# Side-chain substitutions in a minibinder against ictacalcin

A cysteine, set in a helix with isoleucine, leucine and methionine for neighbours, marked the site we are going to look at. It belonged to ictacalcin, a calcium-binding protein of teleost fish, and the design facing it was a 70-residue minibinder. Nothing here was measured in an experiment: every structure and every effect on binding was predicted by computation.

This was the target sequence: MSNLQNGMSLLIAAFHKYSGKEGDSKTLTKGELTELLNNELGDIFGKASDKQALDKIFKGLDADKSGTVDFQEYVTFVACIMMLCNESLSK

And this was the starting binder: SEPNRMVHYVLTALAKGFLRMARNNGDTENAAKLEAIIAELDADPDMTESELEEIFMRLYAIGMDILRKL

Computed backbone of the complex, before any changes:
Amino acid sequence: MSNLQNGMSLLIAAFHKYSGKEGDSKTLTKGELTELLNNELGDIFGKASDKQALDKIFKGLDADKSGTVDFQEYVTFVACIMMLCNESLSK
Amino acid sequence: SEPNRMVHYVLTALAKGFLRMARNNGDTENAAKLEAIIAELDADPDMTESELEEIFMRLYAIGMDILRKL
């Protein structure tokens, strides 16, 4: 199993770890997402993106509409953070 | 294989998320590219690792273009 495949498995596991705290295991609340980011991505999150970039990504995904984040939005948001971090390291 | 199906699932989710971002930002060119990628993914649920890597590289380029425009 490749490192990419292992990474995607862990990405899926992190979503479910935090989304299962309430009755709807298919979404994260904004609080659960914040907890996930702080606990699992803390240092990378603080270095790779600023609040303005994150706000623009949330606005682009329309994620603030219901107060919840589905798997599609979660994957997209994490991918954006990873891509911004990768561009920073590649300088 | 099961690992390739997992990658396929994640890439489909990513393509749809970028499509939402492109549409919300009025980026019709990238939206059309993403619609094509989603169609490719839907047409072949058993893509090889090489095919999935190509999809990822296309999504990365489109995603960076969308992010630059926000």

In the starting model, the binder's first helix ran from target Gln5 and Met8, past Phe71 and Thr76, to Leu61. Its third helix lay against target Met83 and Glu87, and both helices reached that cysteine, Cys80. Each variant was made from the best design so far, which I will call the reference, and was compared with it.

1. Swapped into the reference, L67K severely impaired predicted binding. Binder Leu67, near the end of the third helix, had nestled among target Ile57, Cys80 and Leu84. With lysine there, the binder could not be placed reliably on the target. The likely trouble was the cost of burying a charge in a nonpolar patch.

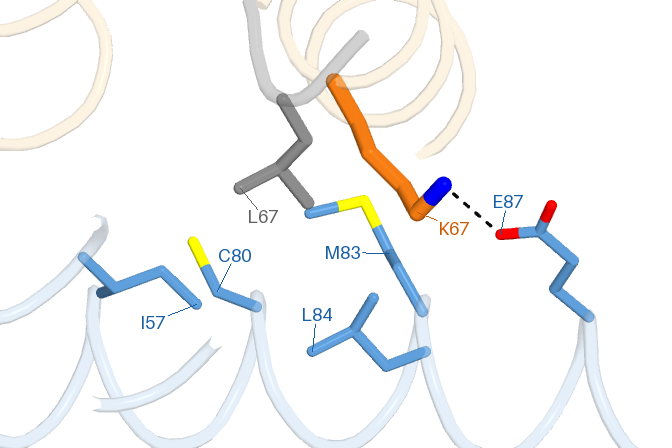
L67K beside target Ile57, Cys80, Met83, Leu84 and Glu87, with the old side chain gray, the new one orange and target residues blue. Here and below, any dashes link polar atoms that lie close in one sampled model; the description keeps to bonds found in a majority of the models.

2. Y9E yielded a binder predicted to be about equivalent to the reference, and it was not kept. Binder Tyr9, in the first helix, had leaned against target Phe71, whereas glutamate found no lasting partner. Two aromatic rings in contact can look important, but this pairing apparently contributed little.

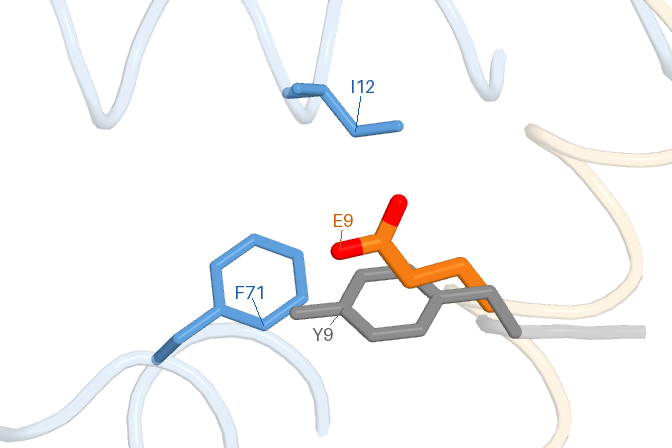
Y9E, shown with target Ile12 and Phe71.

3. L67P appeared to impair binding in the calculations, so leucine stayed. Its contacts with target Ile57, Cys80 and Leu84 gave way to a complex of uncertain geometry. Proline lacks both leucine's reach and the backbone hydrogen-bond donor that a helix uses, so it may have left the patch unfilled while disturbing the end of the third helix.

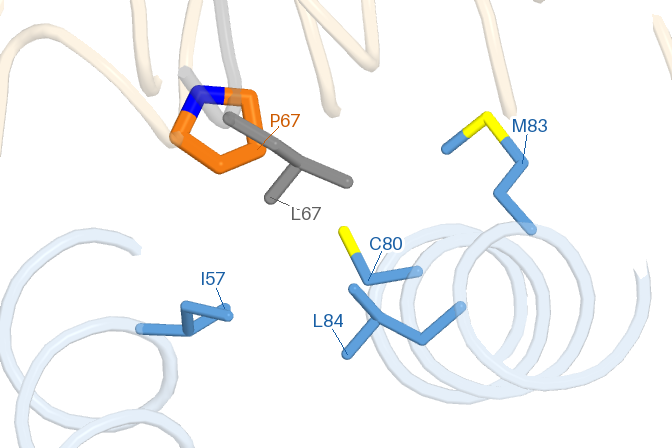
L67P, shown with target Ile57, Cys80, Met83 and Leu84.

4. Introduced into the reference, L14Y sharply weakened predicted binding. Binder Leu14, midway along the first helix, had rested on target Thr76 and Ala79, and the tyrosine variant had no dependable arrangement on the target. Such small target side chains let helices approach closely, which probably left too little room for an aromatic ring.

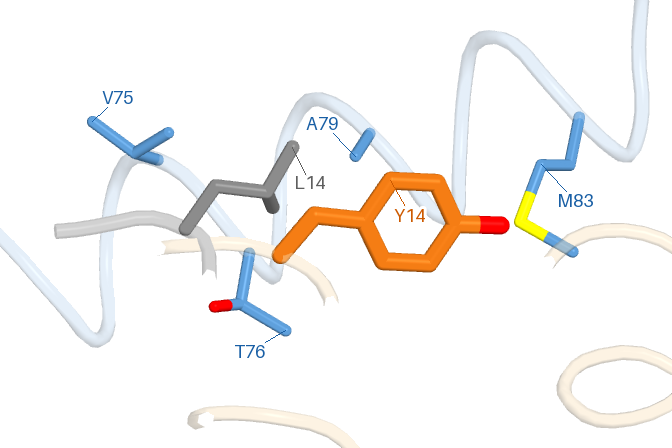
L14Y against target Val75, Thr76, Ala79 and Met83.

5. M64K yielded a tighter predicted binder and became the reference. In the third helix, binder Met64 had lain against target Met83 and Glu87. Lysine exchanged that packing for a salt bridge to Glu87. Methionine may simply have been a mediocre match for this partly charged edge of the site, with charge pairing offering one way to do better.

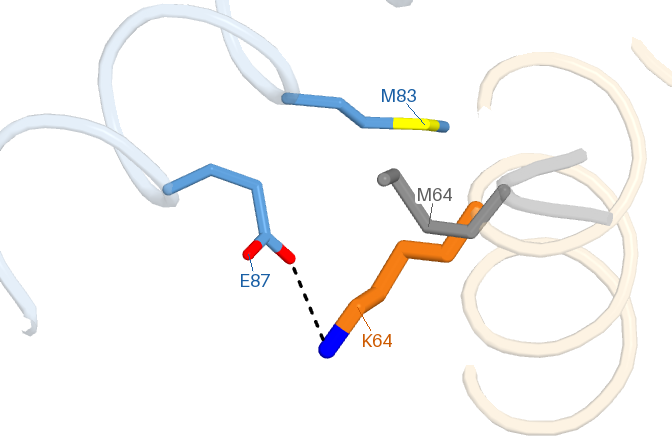
M64K beside target Met83 and Glu87.

6. E54R/K64P appeared to improve modelled binding, and both substitutions were carried forward. Binder position 54, in the third helix, had no consistent contact with the target as either glutamate or arginine. Binder Pro64 gave up the salt bridge to target Glu87 and settled against Met83. Elsewhere, binder Val7 gained contact with target Leu4, while binder Tyr60 lost its packing against target Met83. The salt bridge was evidently dispensable, and the binder may have shifted a little, but neither substitution could be credited alone.

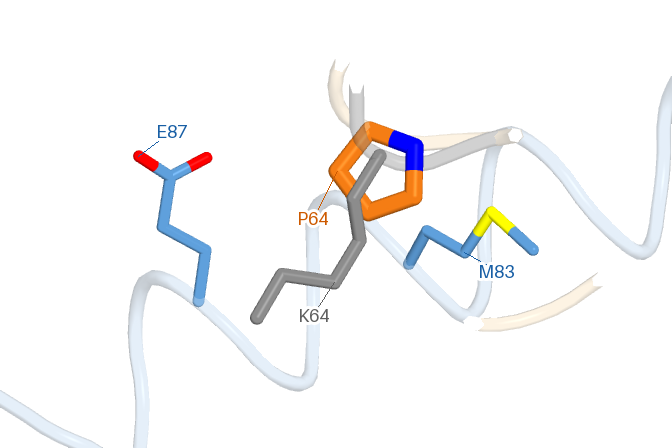
K64P beside target Met83 and Glu87.

7. Placed in the new reference, V10Y/L14F greatly impaired predicted binding. Binder Val10 had been surrounded by target Met8, Ile12, Phe71 and Val75, and binder Leu14, a helical turn away, by target Val75, Thr76 and Ala79. No trustworthy complex emerged with the two rings. Crowding was a plausible cause, in keeping with L14Y, although the blame could not be divided.

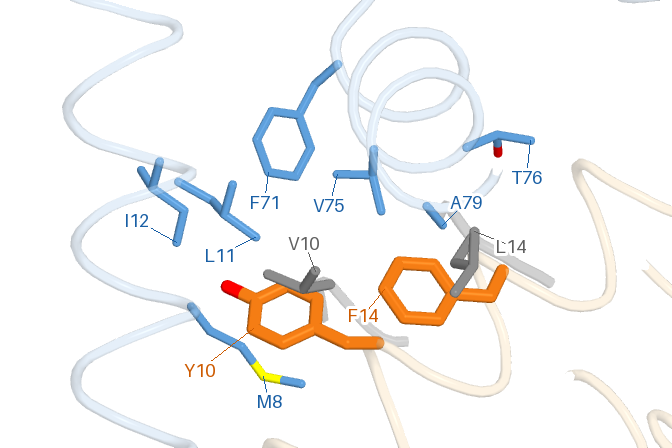
V10Y/L14F among target Met8, Leu11, Ile12, Phe71, Val75, Thr76 and Ala79.

8. A13I/L67M yielded a far looser predicted binder, whose position on the target was unresolved. Binder Ala13, in the first helix, had touched target Phe71 and Gln72, while binder Leu67 had occupied the patch of target Ile57, Cys80 and Leu84. Both replacements were hydrophobic, so shape was the likelier issue: isoleucine branches next to the backbone, and methionine is longer and more flexible than leucine. Either could have been responsible.

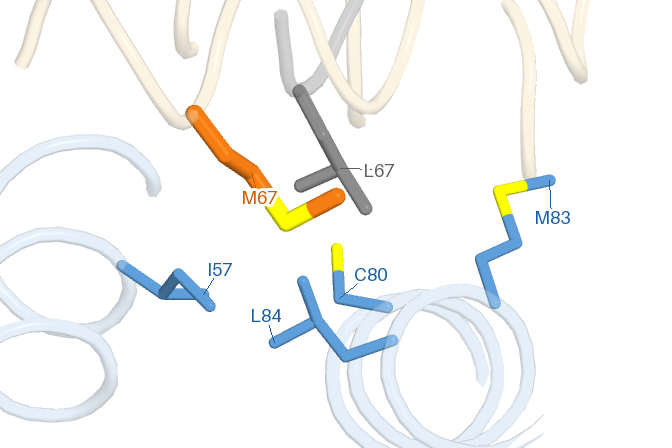
L67M, shown with target Ile57, Cys80, Met83 and Leu84.

9. G17R appeared to damage computed binding badly. Binder Gly17, in the first helix, had only grazed target Leu61, Gln72 and Thr76, yet arginine left the model without a convincing complex. Glycine has no side chain, so its sparse contacts need not mean spare room. Here it probably allowed a close approach that arginine blocked.

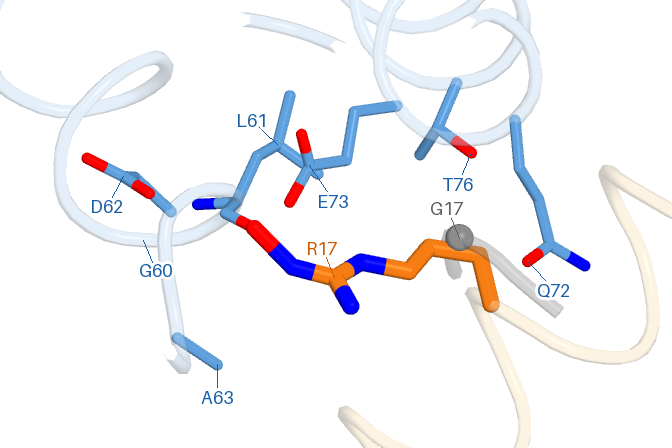
G17R among target Gly60, Leu61, Asp62, Ala63, Gln72, Glu73 and Thr76.

10. Swapped into the reference, A13T strongly impaired predicted binding. Threonine retained alanine's contacts with target Phe71 and Gln72 and added Val75. However, binder Val10 lost touch with target Phe71 and Val75, and binder Lys16 with target Gln72. My reading is that a branch so near the backbone, which isoleucine also has, nudged the helices out of their fit. A local gain in contact came with losses on either side.

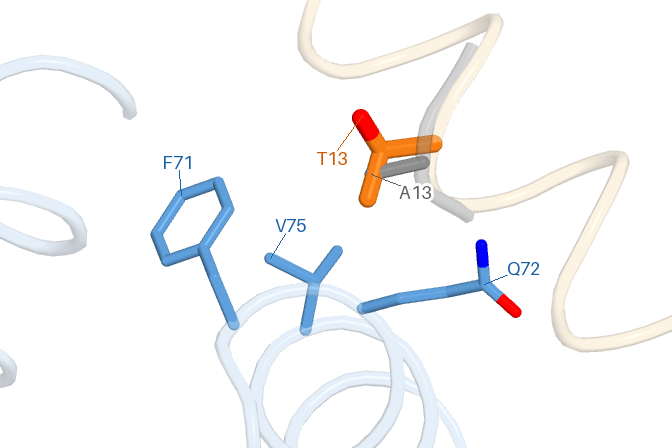
A13T against target Phe71, Gln72 and Val75.

11. Y9F/V10L gave a binder expected to hold the target much more loosely. Binder Tyr9 had contacted target Phe71, and binder Val10 had fitted between target Met8, Ile12, Phe71 and Val75; the variant had no well-defined binding geometry. Since position 9 had tolerated glutamate, suspicion fell on the larger leucine at position 10, though that substitution was not tested alone.

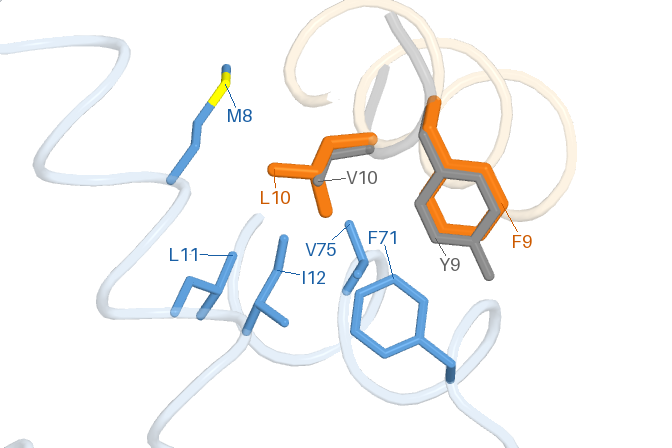
Y9F/V10L among target Met8, Leu11, Ile12, Phe71 and Val75.

12. K16L appeared to have no real effect on predicted binding, and lysine was retained. At this position in the binder's first helix, both side chains lay against target Gln72. Lysine has a long hydrocarbon stem, and leucine presumably supplied a similar surface, suggesting that the positive charge mattered little.

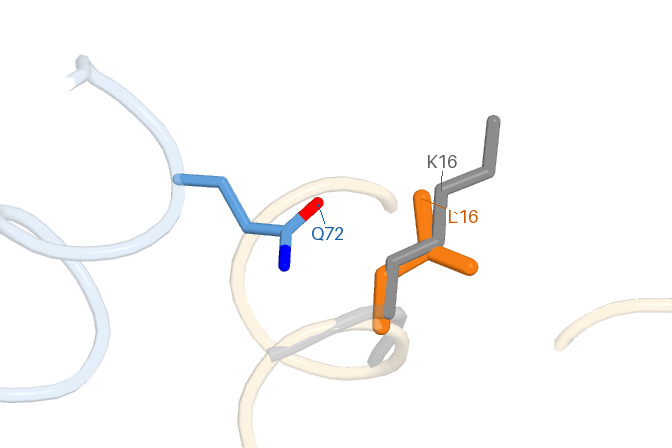
K16L beside target Gln72.

13. Made together in the reference, F56K/G63S severely weakened modelled binding. In the third helix, binder Phe56 had covered target Leu4, and binder Gly63 had just brushed target Met83. The variant could not be positioned with any certainty. Lysine may have spoiled a hydrophobic contact, or serine may have crowded a close approach, and the pair did not distinguish these possibilities.

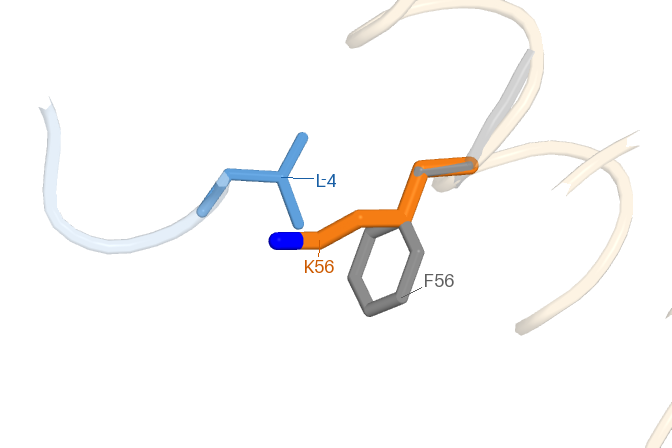
F56K near target Leu4, with the variant laid onto the reference's pose.

14. L11F/E49Q yielded a much looser predicted binder, with no credible bound arrangement. Binder Leu11, in the first helix, had touched target Met8, and binder Glu49, in the third, had formed a hydrogen bond with target Ser2. Glutamine can still make hydrogen bonds, which made the bulkier phenylalanine a reasonable suspect, but the lost charge could also have mattered.

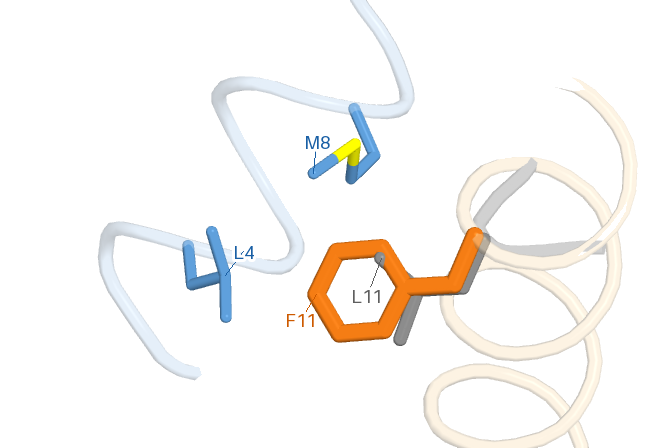
L11F, shown with target Leu4 and Met8.

15. E53F appeared to impair predicted binding and was set aside. Binder Glu53, in the third helix, had made only glancing contact with target Leu4, and phenylalanine did no more. Farther away, binder Ala13 picked up a contact with target Val75. These contacts did not explain the decline.

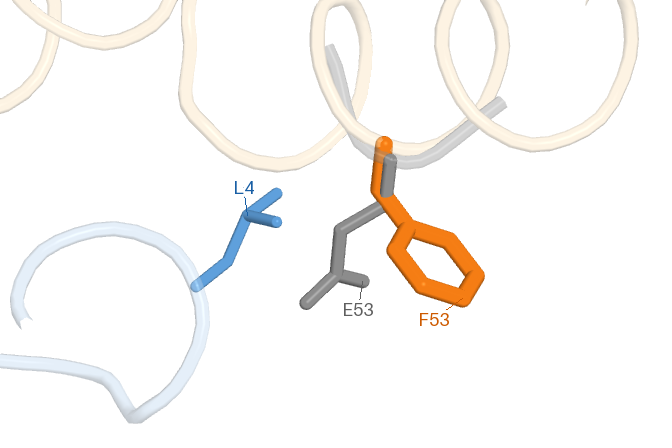
E53F near target Leu4.

16. Put into the reference, F18Q greatly reduced predicted binding. Binder Phe18, in the first helix, had spanned target Thr76 and Met83, and with glutamine the placement of the binder became unreliable. A polar amide was probably a poor cover for this largely nonpolar stretch, where it would have to shed water for little return.

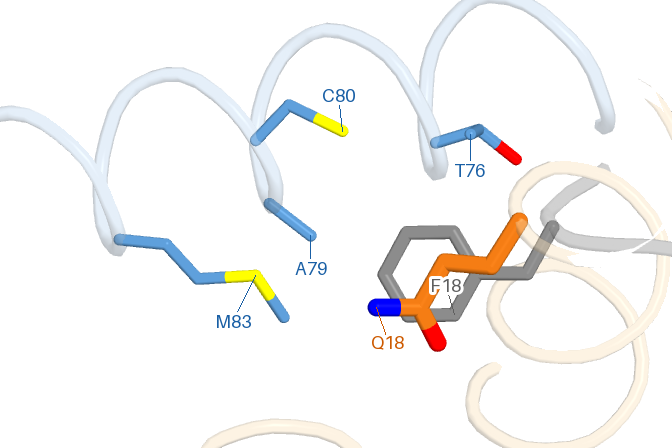
F18Q against target Thr76, Ala79, Cys80 and Met83.

17. A13E yielded a tighter binder in the predictions and became the reference. Glutamate kept the packing against target Phe71 and Gln72 and added a hydrogen bond to Gln72. Binder Met6 gained contact with target Met8, while binder Val10 lost target Val75. Unlike threonine, glutamate is unbranched near the backbone, so it may have extended along the target without crowding it. The hydrogen bond was not necessarily the source of the gain.

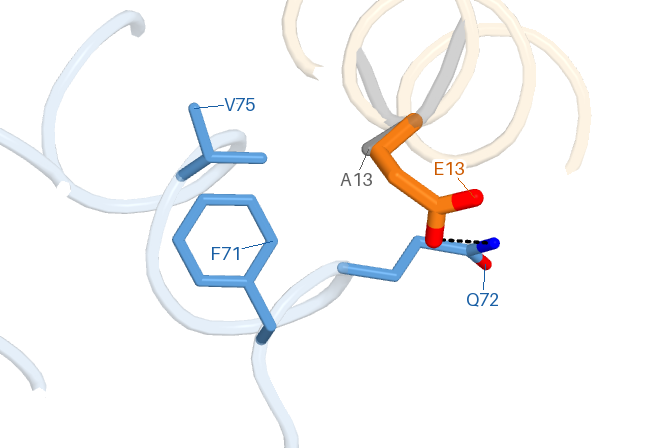
A13E against target Phe71, Gln72 and Val75.

18. F18L appeared to leave computed binding essentially unchanged, so phenylalanine stayed. Leucine held on to target Thr76 but lost Met83, which binder Tyr60 and Leu67 now contacted, and binder Val10 regained target Val75. Set beside F18Q, this suggested that position 18 needed a hydrophobic side chain but could do without a ring, perhaps because neighbours compensated.

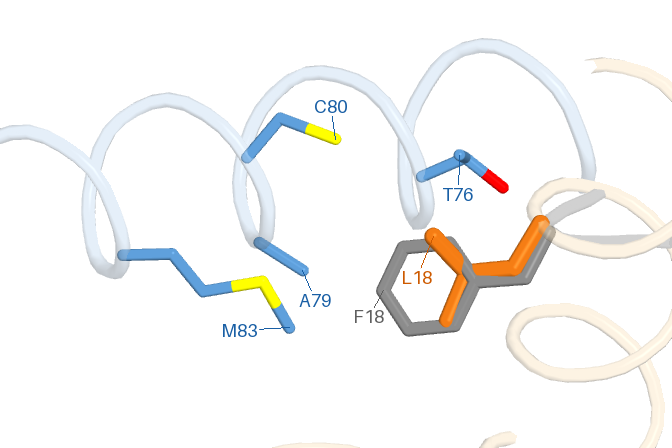
F18L against target Thr76, Ala79, Cys80 and Met83.

19. Swapped into the reference, E13K did not appreciably alter predicted binding, and glutamate was kept. Lysine preserved the packing against target Phe71 and Gln72 but dropped the hydrogen bond. Since reversing the charge and losing that bond cost so little, the useful feature was probably the unbranched stem that both side chains share.

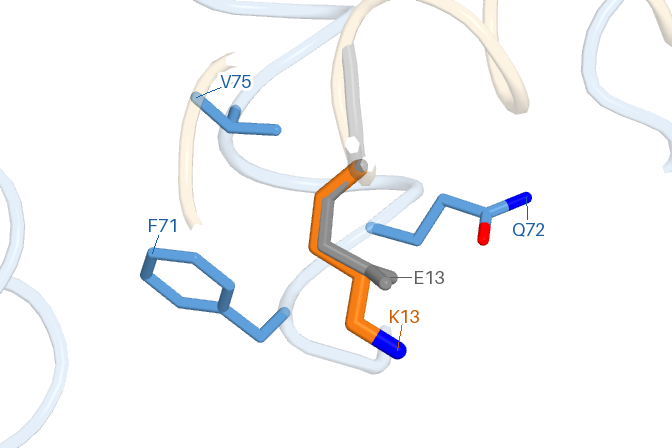
E13K against target Phe71, Gln72 and Val75.

The best design overall was therefore variant 17, which carried A13E/E54R/K64P and ranked far above the starting binder in predicted binding. This was its sequence: SEPNRMVHYVLTELAKGFLRMARNNGDTENAAKLEAIIAELDADPDMTESELERIFMRLYAIGPDILRKL

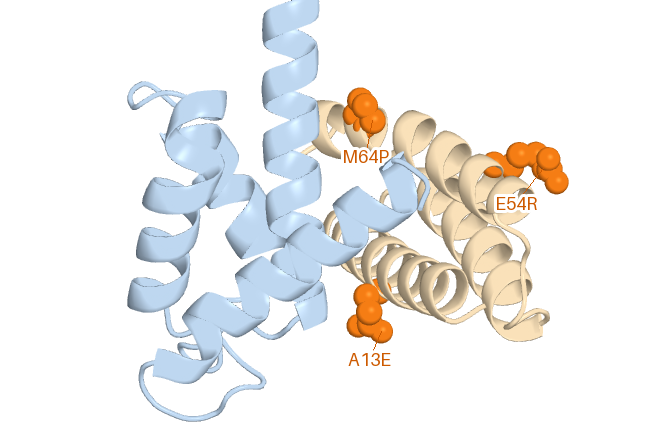
The whole final complex, with the target pale blue, the binder pale orange and the side chains of A13E/E54R/K64P as orange spheres.

So what did this target want from a binder? The predictions favored a closely fitted hydrophobic face. The clearest cases were binder Leu14 against target Val75, Thr76 and Ala79, phenylalanine or leucine at binder position 18 over target Thr76, and binder Leu67 against target Ile57, Cys80 and Leu84. They also favored keeping binder Gly17. Binder Val10, Leu11 and Phe56 seemed worth preserving, although that evidence came only from paired substitutions. In the final model, binder Met21 also met target Cys80, and binder Arg20 formed a salt bridge with target Glu73, but neither was varied.

Around that face, the predictions favored a long side chain without an early branch at binder position 13, with either charge acceptable. At position 64, lysine was preferred to methionine, and proline accompanied by Arg54 did better still. Binder positions 9 and 16 each tolerated a change of chemistry. The things to avoid in the binder were aromatic bulk at 14 and probably 10, a large residue at 17, branching next to the backbone at 13, a polar group at 18, phenylalanine at 53, and lysine or proline at 67. Where the helices met closely, the predictions favored side chains that matched the space available.